The target is a Knr4/Smi1-like domain-containing protein.

Target sequence: MSSELDRVINELKMLSGGESLNVDLPDDALITRYEKDIGFTFPEDYKKALKEVSNVFYGTVELLSVTKDGNYYGELAQALRDARDQGLPEDWLPICEDNGSYYCLVPNGQVRYWTTDGYSDEKWPDLASWIKQVWIESN

Starting binder sequence: HKAFKDMTPDEKVEYVVNHYRYLLEKYLERHGGDDEKATEDMAELAEMRLRQVLGDEYDDVIGR

Predicted structure:
Amino acid sequence: MSSELDRVINELKMLSGGESLNVDLPDDALITRYEKDIGFTFPEDYKKALKEVSNVFYGTVELLSVTKDGNYYGELAQALRDARDQGLPEDWLPICEDNGSYYCLVPNGQVRYWTTDGYSDEKWPDLASWIKQVWIESN
Amino acid sequence: HKAFKDMTPDEKVEYVVNHYRYLLEKYLERHGGDDEKATEDMAELAEMRLRQVLGDEYDDVIGR
Repeated sequence: MSSELDRVINELKMLSGGESLNVDLPDDALITRYEKDIGFTFPEDYKKALKEVSNVFYGTVELLSVTKDGNYYGELAQALRDARDQGLPEDWLPICEDNGSYYCLVPNGQVRYWTTDGYSDEKWPDLASWIKQVWIESN
Repeated sequence: HKAFKDMTPDEKVEYVVNHYRYLLEKYLERHGGDDEKATEDMAELAEMRLRQVLGDEYDDVIGR
């Protein structure tokens, strides 16, 4: 049986109809190097999403990209630097940029919305829930 | 903040345009100024997004 994460990833792929950003999906080797370079260990569900849907172009959001050259417009490492310069806690990982705010993975496995003002009540219990409720259903 | 599905067509256009304008601005800051290719890429992505989210209404909303 597929996990809930597998189910929402497959649903997202079907809805996108094959449309993608002009970047390649990362493989395990790139992800491992990226983790080392930015000093952050990615949760397993997030690594799965990166490898399967991080270039998917659907709805109103896009995942930040993990690329070989590190120079894409929506590059995760750059968004992390920008968010940390604005006060993002060091153990929060931005996964999606929203016009200067960020959806972030936090240490307890939740996704949280973070603003430069530092406040939001918006949270999702896990990545699968965020994909379903924000990426798929809020369109 | 307002969910995208609850926005008017004009609000949806503003949201999408602002998103890619923000990405462009951050990119240009990182790379030391104007970049025609980056500007064209962001305009293309904004158009692609607007066509996707507005569907058949795109021509009526954007600039007929």

All structures and effects on binding described here were predicted by a model, and none was measured in an experiment.

## Variant 1: D41W

The edit D41W made the binder less likely to bind, by the model, than the starting design, which remained the template. Asp41, in the binder's second helix, had hydrogen-bonded to target Tyr73 and rested against it. Tryptophan lay against target Tyr72 and Tyr73 without that bond, while binder Ala38 lost touch with Tyr73 and binder Arg30 lost its bond to the Tyr72 backbone. A bulky ring seems a poor replacement for this small polar side chain.

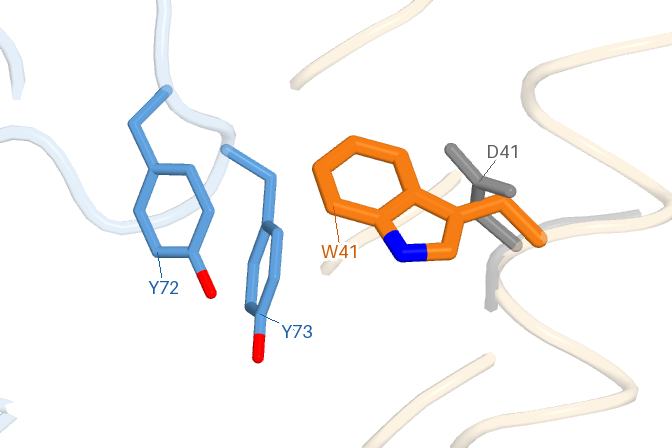
D41W with target Tyr72 and Tyr73, showing the old side chain in gray, the new one in orange and target residues in blue. Dashes in these pictures mark polar contacts in a single prediction; the text follows the consensus of the predictions, so the two can differ.

## Variant 2: F4Q and L45D

With F4Q and L45D, the model judged binding far less likely and could not place the binder reliably. In the template, Phe4 in the N-terminal loop leaned on target Thr60, and Leu45 in the second helix grazed target Leu21, Phe57 and Tyr72. A charge beside those largely nonpolar side chains may be costly, though the two effects cannot be separated.

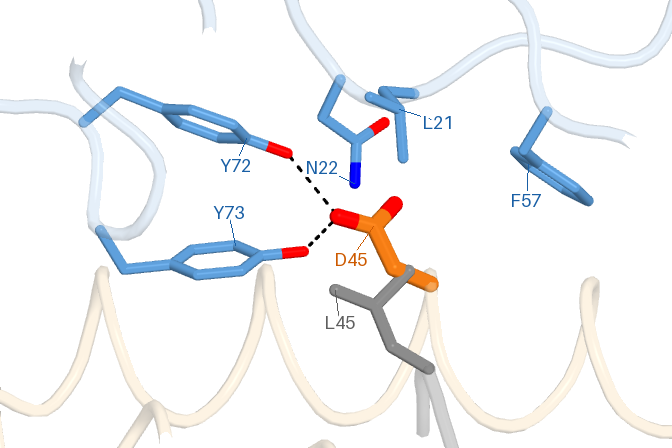
L45D with target Leu21, Phe57 and Tyr72.

## Variant 3: M48R

M48R was predicted to make binding more likely, and this variant became the template. Methionine, in the second helix, had only rested against target Phe57. Arginine preserved that contact, adding a salt bridge to target Glu19 and a hydrogen bond to the target backbone at Ser20. Its long stem and charged tip plausibly suit a site where an aromatic ring lies near an acid.

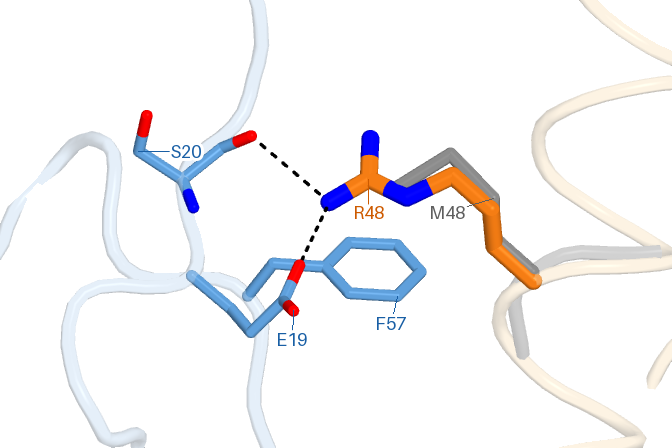
M48R with target Glu19, Ser20 and Phe57.

## Variant 4: H1L, R30V and M42W

Combining H1L, R30V and M42W left the design far less likely to bind, by the model. Binder His1 had hydrogen-bonded to target Tyr103 and Glu122, Arg30 in the first helix had bonded to the target's Tyr72 backbone, and Met42 in the second had lain against target Tyr73. Leucine and valine side chains cannot form such bonds, but with no dependable structure for the variant, the cause remained open.

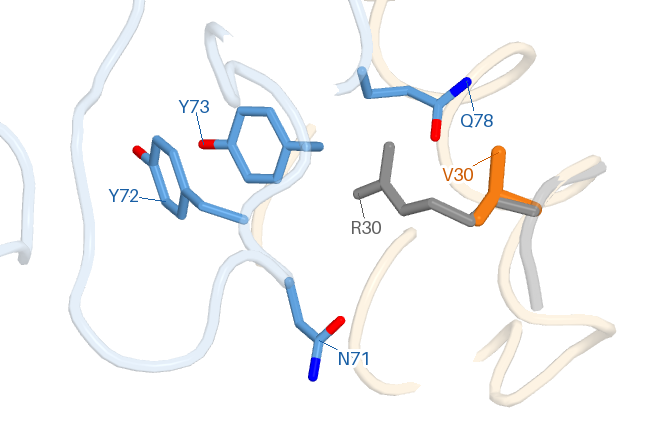
R30V with target Tyr72, Tyr73 and Gln78.

## Variant 5: L23T

After L23T, the modelled likelihood of binding was about the same, and the edit was not kept. Leu23, in the first helix, had only brushed the target, whereas threonine settled against target Tyr73. Binder Arg49 also gained packing against target Thr60 and Glu62. Closer contact brought no clear benefit here.

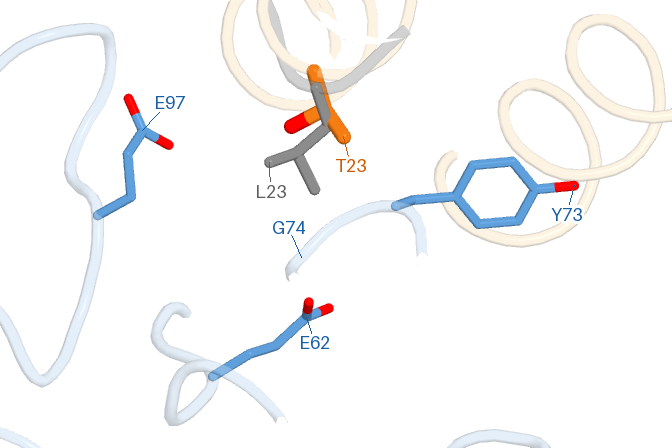
L23T with target Glu62, Tyr73 and Glu97.

## Variant 6: H19K

The model found H19K about as likely to bind as the template, which stayed in place. This first-helix position hydrogen-bonded to target Asn99 through its own backbone, and the bond survived the change of side chain. Lysine also lay against target Glu62, but formed no salt bridge with it.

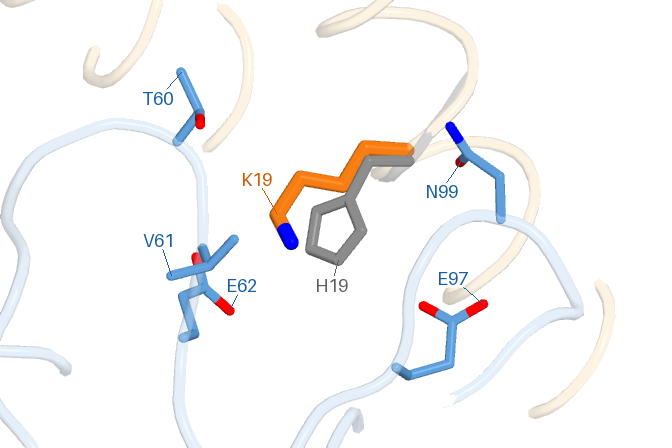
H19K with target Glu62 and Asn99.

## Variant 7: Y22N, R49Y and V53S

Binding became far less likely in the prediction with Y22N, R49Y and V53S. Arg49, in the binder's second helix, had formed a salt bridge with target Glu62 and hydrogen bonds to the target backbone at Tyr58 and Gly59. Tyrosine still packed there and hydrogen-bonded to Glu62, but lost the charge pairing and backbone bonds.

In the first helix, Asn22 gave up the old ring's packing against target Glu97, Asn99 and Gly100. Binder Ser53 lost valine's faint contacts, and binder Asp41 let go of target Tyr73. Any of these losses could have contributed.

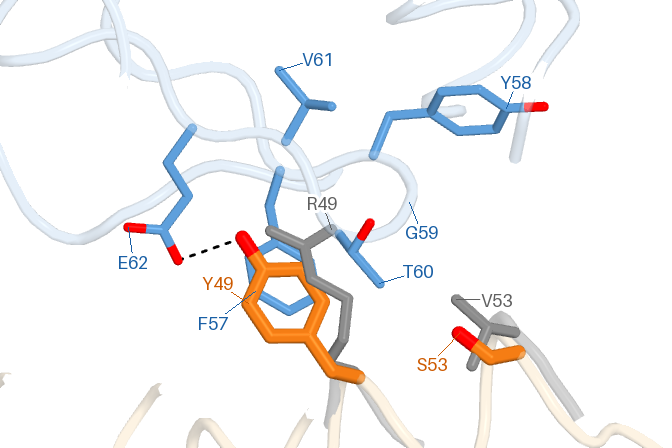
R49Y and V53S with the target stretch from Phe57 to Glu62.

## Variant 8: K5R, H19Y and R49K

Together, K5R, H19Y and R49K left the predicted likelihood of binding little changed and were not carried forward. Binder Lys49 still met target Phe57 and Gly59, but lacked arginine's links to target Tyr58 and Glu62. Arg5 in the binder's loop engaged target Ser138 and Asn139, and binder Tyr19 retained the backbone bond to target Asn99. Either lysine is a passable substitute at position 49, or gains elsewhere masked its cost.

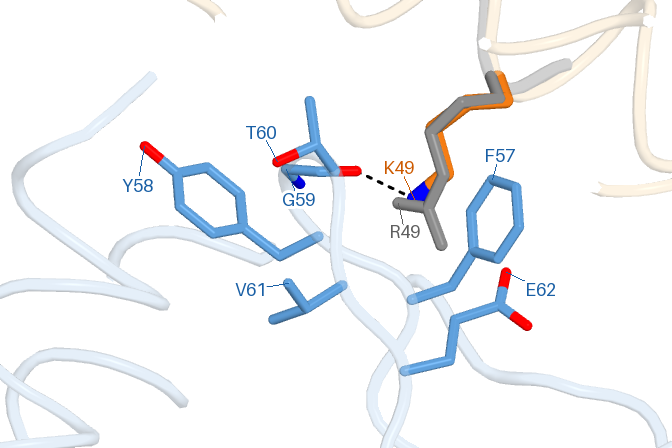
R49K with target Phe57, Tyr58, Gly59 and Glu62.

## Variant 9: H1R, K26R and G63N

The variant carrying H1R, K26R and G63N was more likely to bind, by the model, and all three edits entered the template. Like histidine, binder Arg1 contacted target Tyr103 and Tyr113, but it also formed salt bridges with target Asp98 and Glu122. Arg26, in the first helix, paired with target Asp82, which lysine had scarcely reached. Position 63, in the third helix, made no lasting contact before or after. Better pairing with the target's acids is a reasonable explanation, although no edit was isolated.

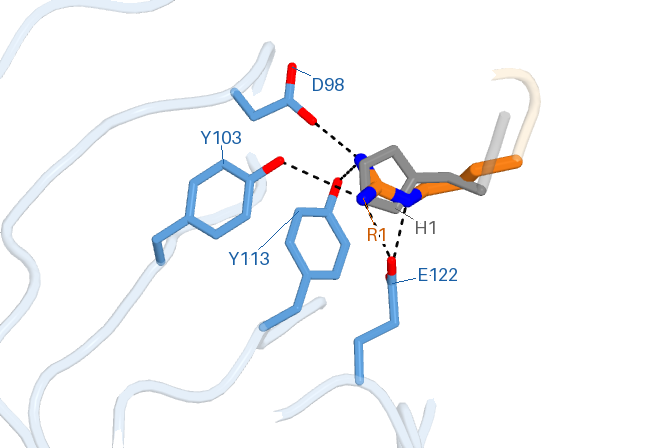
H1R with target Asp98, Tyr103, Tyr113 and Glu122.

## Variant 10: F4Q and K37R

F4Q with K37R lowered the computed likelihood of binding. Binder Gln4 kept phenylalanine's contact with target Thr60 and added Ser138 and Asn139, while Arg37 in the second helix turned a glancing contact with target Tyr73 into a hydrogen bond. However, binder Leu45 came away from target Leu21 and Phe57. The new polar contacts may not have repaid the lost nonpolar packing.

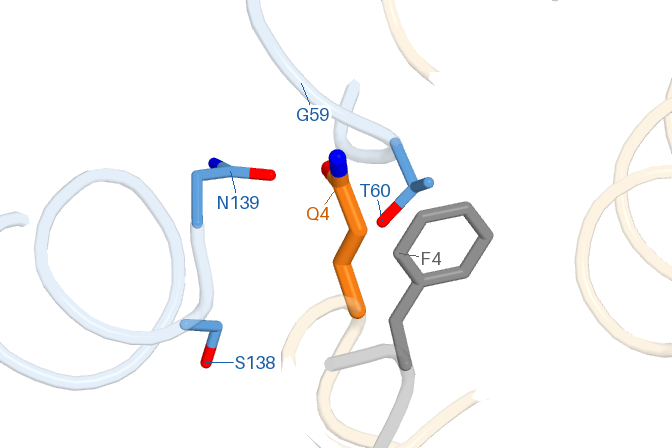
F4Q with target Thr60, Ser138 and Asn139.

## Variant 11: K12Q, R26K and R48M

With K12Q, R26K and R48M, the design was about as likely to bind as before, by the model, so the template stood. Binder position 12, in the first helix, stayed clear of the target, and binder Lys26 maintained the salt bridge to target Asp82. Binder Met48 lost the links to target Glu19 and Ser20. Given variant 3, that should have carried a cost. New contacts between the binder's loop and target Ser138 and Asn139 may have offset it.

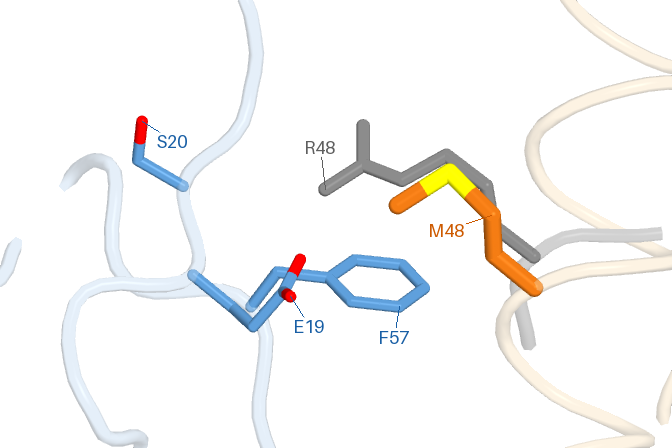
R48M with target Glu19, Ser20 and Phe57.

## Variant 12: R1M, K5R and R30L

The model rated the combination of R1M, K5R and R30L far less likely to bind. Binder Met1 lost arginine's salt bridges and hydrogen bonds, merely skimming target Glu122. Binder Leu30 still touched target Gln78 but could not bond to the Tyr72 backbone, and binder Arg26 parted from target Asp82. Although binder Arg5 gained bonds to the target backbone at Glu137 and Ser138, these apparently could not replace the polar links lost.

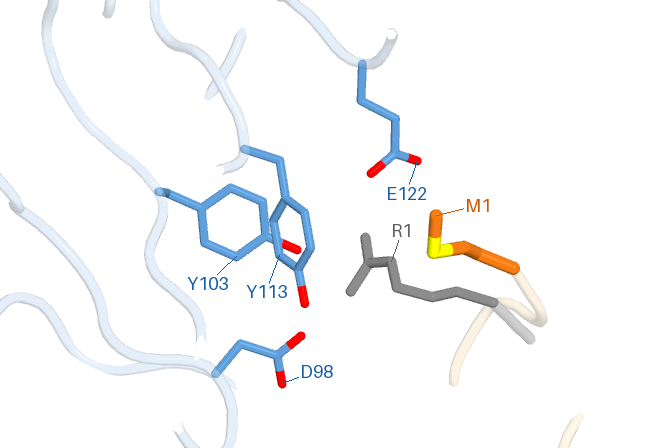
R1M with target Asp98, Tyr103, Tyr113 and Glu122.

## Variant 13: N18L and D41W

Pairing N18L with D41W made binding less likely, according to the model. Position 18, in the first helix, only grazed target Asn99 with either side chain. Binder Trp41 lost aspartate's hold on target Tyr73 and this time found no stable partner. Binder Ala38 again separated from Tyr73. The resemblance to variant 1 suggests that tryptophan was at least partly responsible.

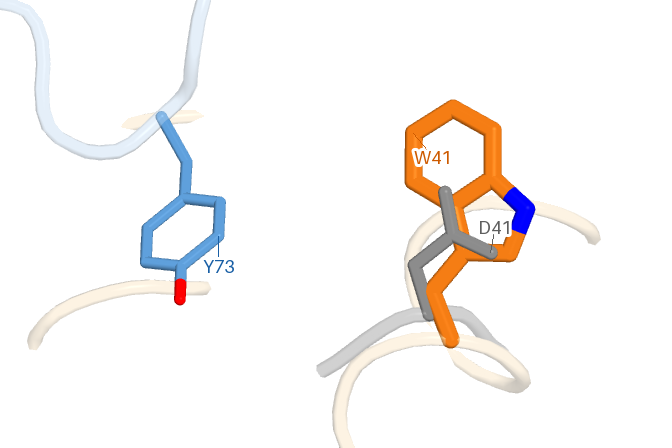
D41W with target Tyr73.

## Variant 14: H19K

Tried on the updated template, H19K again made binding neither more nor less likely in the model and was set aside. As before, lysine preserved the backbone bond to target Asn99 and added packing against target Glu62. Placing a positive charge near an acid does not ensure a salt bridge.

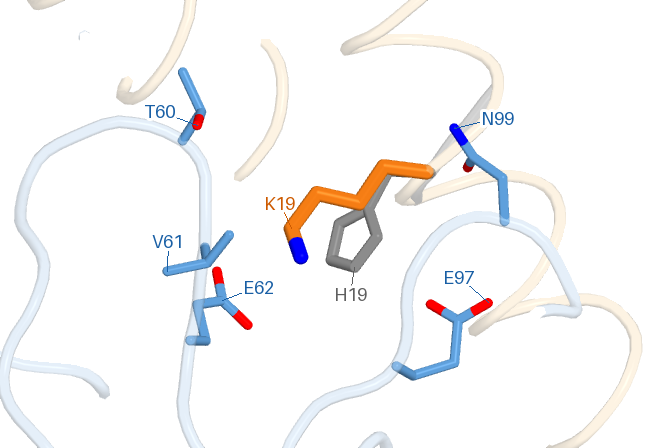
H19K with target Thr60, Glu62 and Asn99.

## Variant 15: R48V and R49H

R48V and R49H produced a design predicted to be far less likely to bind. Binder Val48 retained only the contact with target Phe57. Binder His49 still reached target Gly59 and Thr60, but no longer Phe57, Tyr58 or Glu62, and binder Leu45 lost its packing too. Shortening both arginines removed their salt bridges to target Glu19 and Glu62 at once, which probably loosened the second helix's hold.

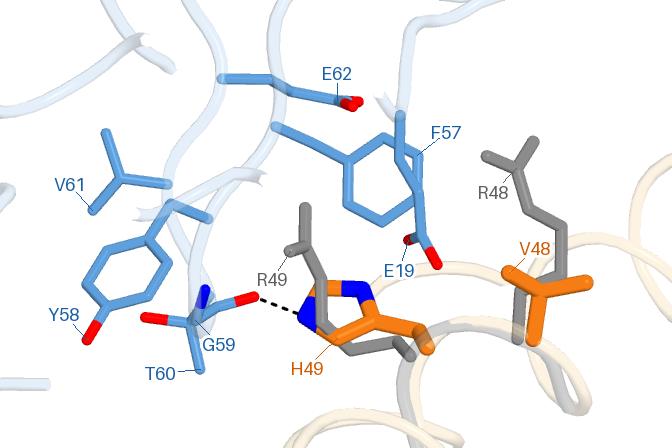
R48V and R49H with target Glu19, Phe57, Gly59 and Glu62.

## Variant 16: R1P and Y27F

By the model, R1P with Y27F was less likely to bind than the template. Phe27, in the first helix, rested on target Tyr73 as tyrosine had. Binder Pro1, however, kept none of arginine's contacts with target Asp98, Tyr103, Tyr113 and Glu122. The visible losses were thus at position 1, though a cost from Y27F cannot be excluded.

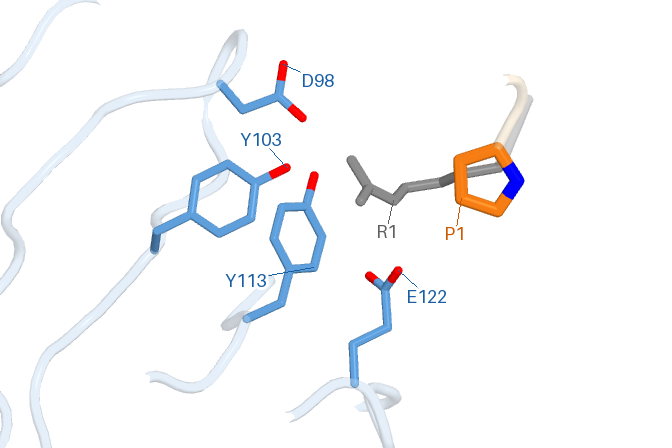
R1P with target Asp98, Tyr103, Tyr113 and Glu122.

## Variant 17: F4D

On its own, F4D reduced the predicted likelihood of binding. Where phenylalanine had simply leaned on target Thr60, aspartate hydrogen-bonded to it and also contacted target Ser138 and Asn139. Meanwhile, binder Arg1 lost its salt bridge to target Glu122, and binder Tyr20 and Leu45 lost packing against target Glu62 and Leu21, respectively. The acid may have rearranged the loop at the expense of more useful contacts.

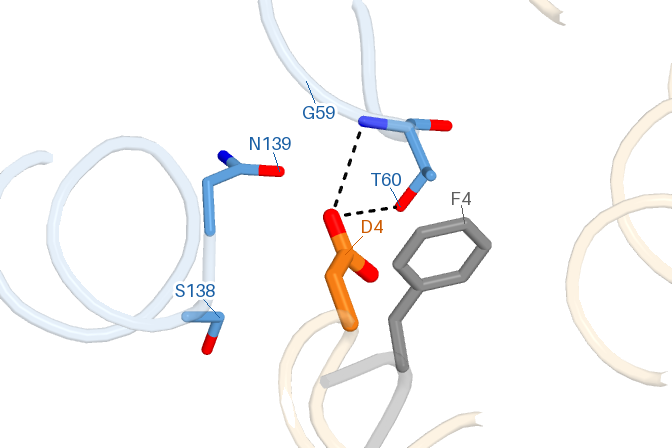
F4D with target Thr60, Ser138 and Asn139.

## Variant 18: A3K and L23T

A3K and L23T together made the design more likely to bind, by the model, and both were kept. Ala3 in the binder's loop had no persistent contact, whereas lysine formed a salt bridge with target Glu122 and lay against target Asn139. Binder Thr23 again settled on target Tyr73, while binder Arg30 lost its bond to the Tyr72 backbone. L23T alone had been neutral, which hints at a role for the new charge pair, but that was on an earlier template and A3K was never tried alone.

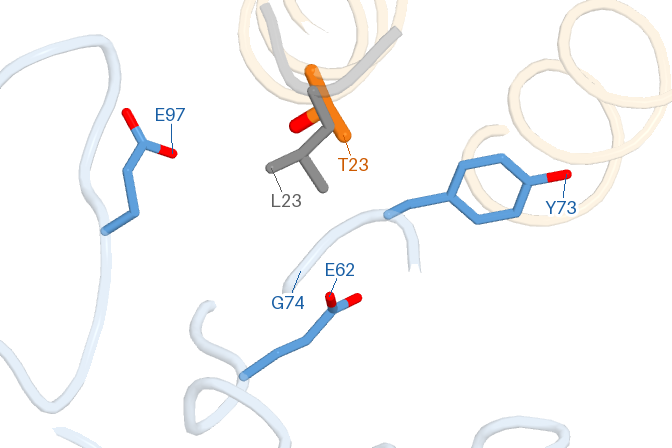
L23T with target Glu62, Tyr73, Gly74 and Glu97.

## What the target wants from a binder

The best design was variant 18, which carried H1R, A3K, L23T, K26R, M48R and G63N and was predicted to be far more likely to bind than the starting design.

Final binder sequence: RKKFKDMTPDEKVEYVVNHYRYTLERYLERHGGDDEKATEDMAELAERRLRQVLGDEYDDVINR

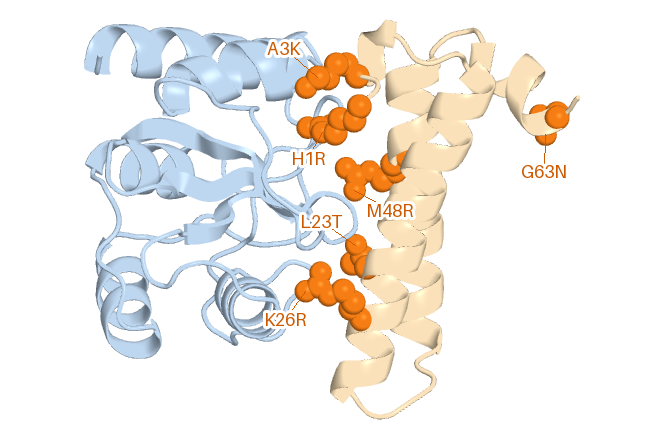
The whole final complex, with the target in pale blue, the binder in pale orange and side chains that differ from the start as orange spheres.

The predictions favor long, positively charged side chains that reach the target's acids. Binder Arg1 paired with target Asp98 and Glu122, binder Lys3 with Glu122, binder Arg26 with Asp82, binder Arg48 with Glu19, and binder Arg49 with Glu62. Only Arg48 showed its benefit as a single edit, and lysine may suffice at positions 26 and 49.

Around these charges, the predictions favor preserving the packing on two target rings. Target Tyr73 was surrounded by binder Thr23, Tyr27, Ala38, Met42 and the small, hydrogen-bonding Asp41. Target Phe57 was covered by binder Leu45, Arg48, Arg49 and Gln52. The binder's own rings filled out the interface, with Phe4 on target Thr60, Tyr15 and Tyr20 bonded to target Asp98 and Glu62, and Tyr22 against target Glu97, Asn99 and Gly100. Binder position 19, which bonded through its backbone, tolerated different side chains.

The model disfavored tryptophan at binder position 41 and aspartate at position 4. It also disfavored every combination that put a nonpolar residue at position 1 or 30, glutamine at 4, an acid at 45 or a ring at 49, although those edits were never isolated. Several of these variants gained new contacts and still fared worse, so the predictions favor additions that leave the existing salt bridges and nonpolar packing intact.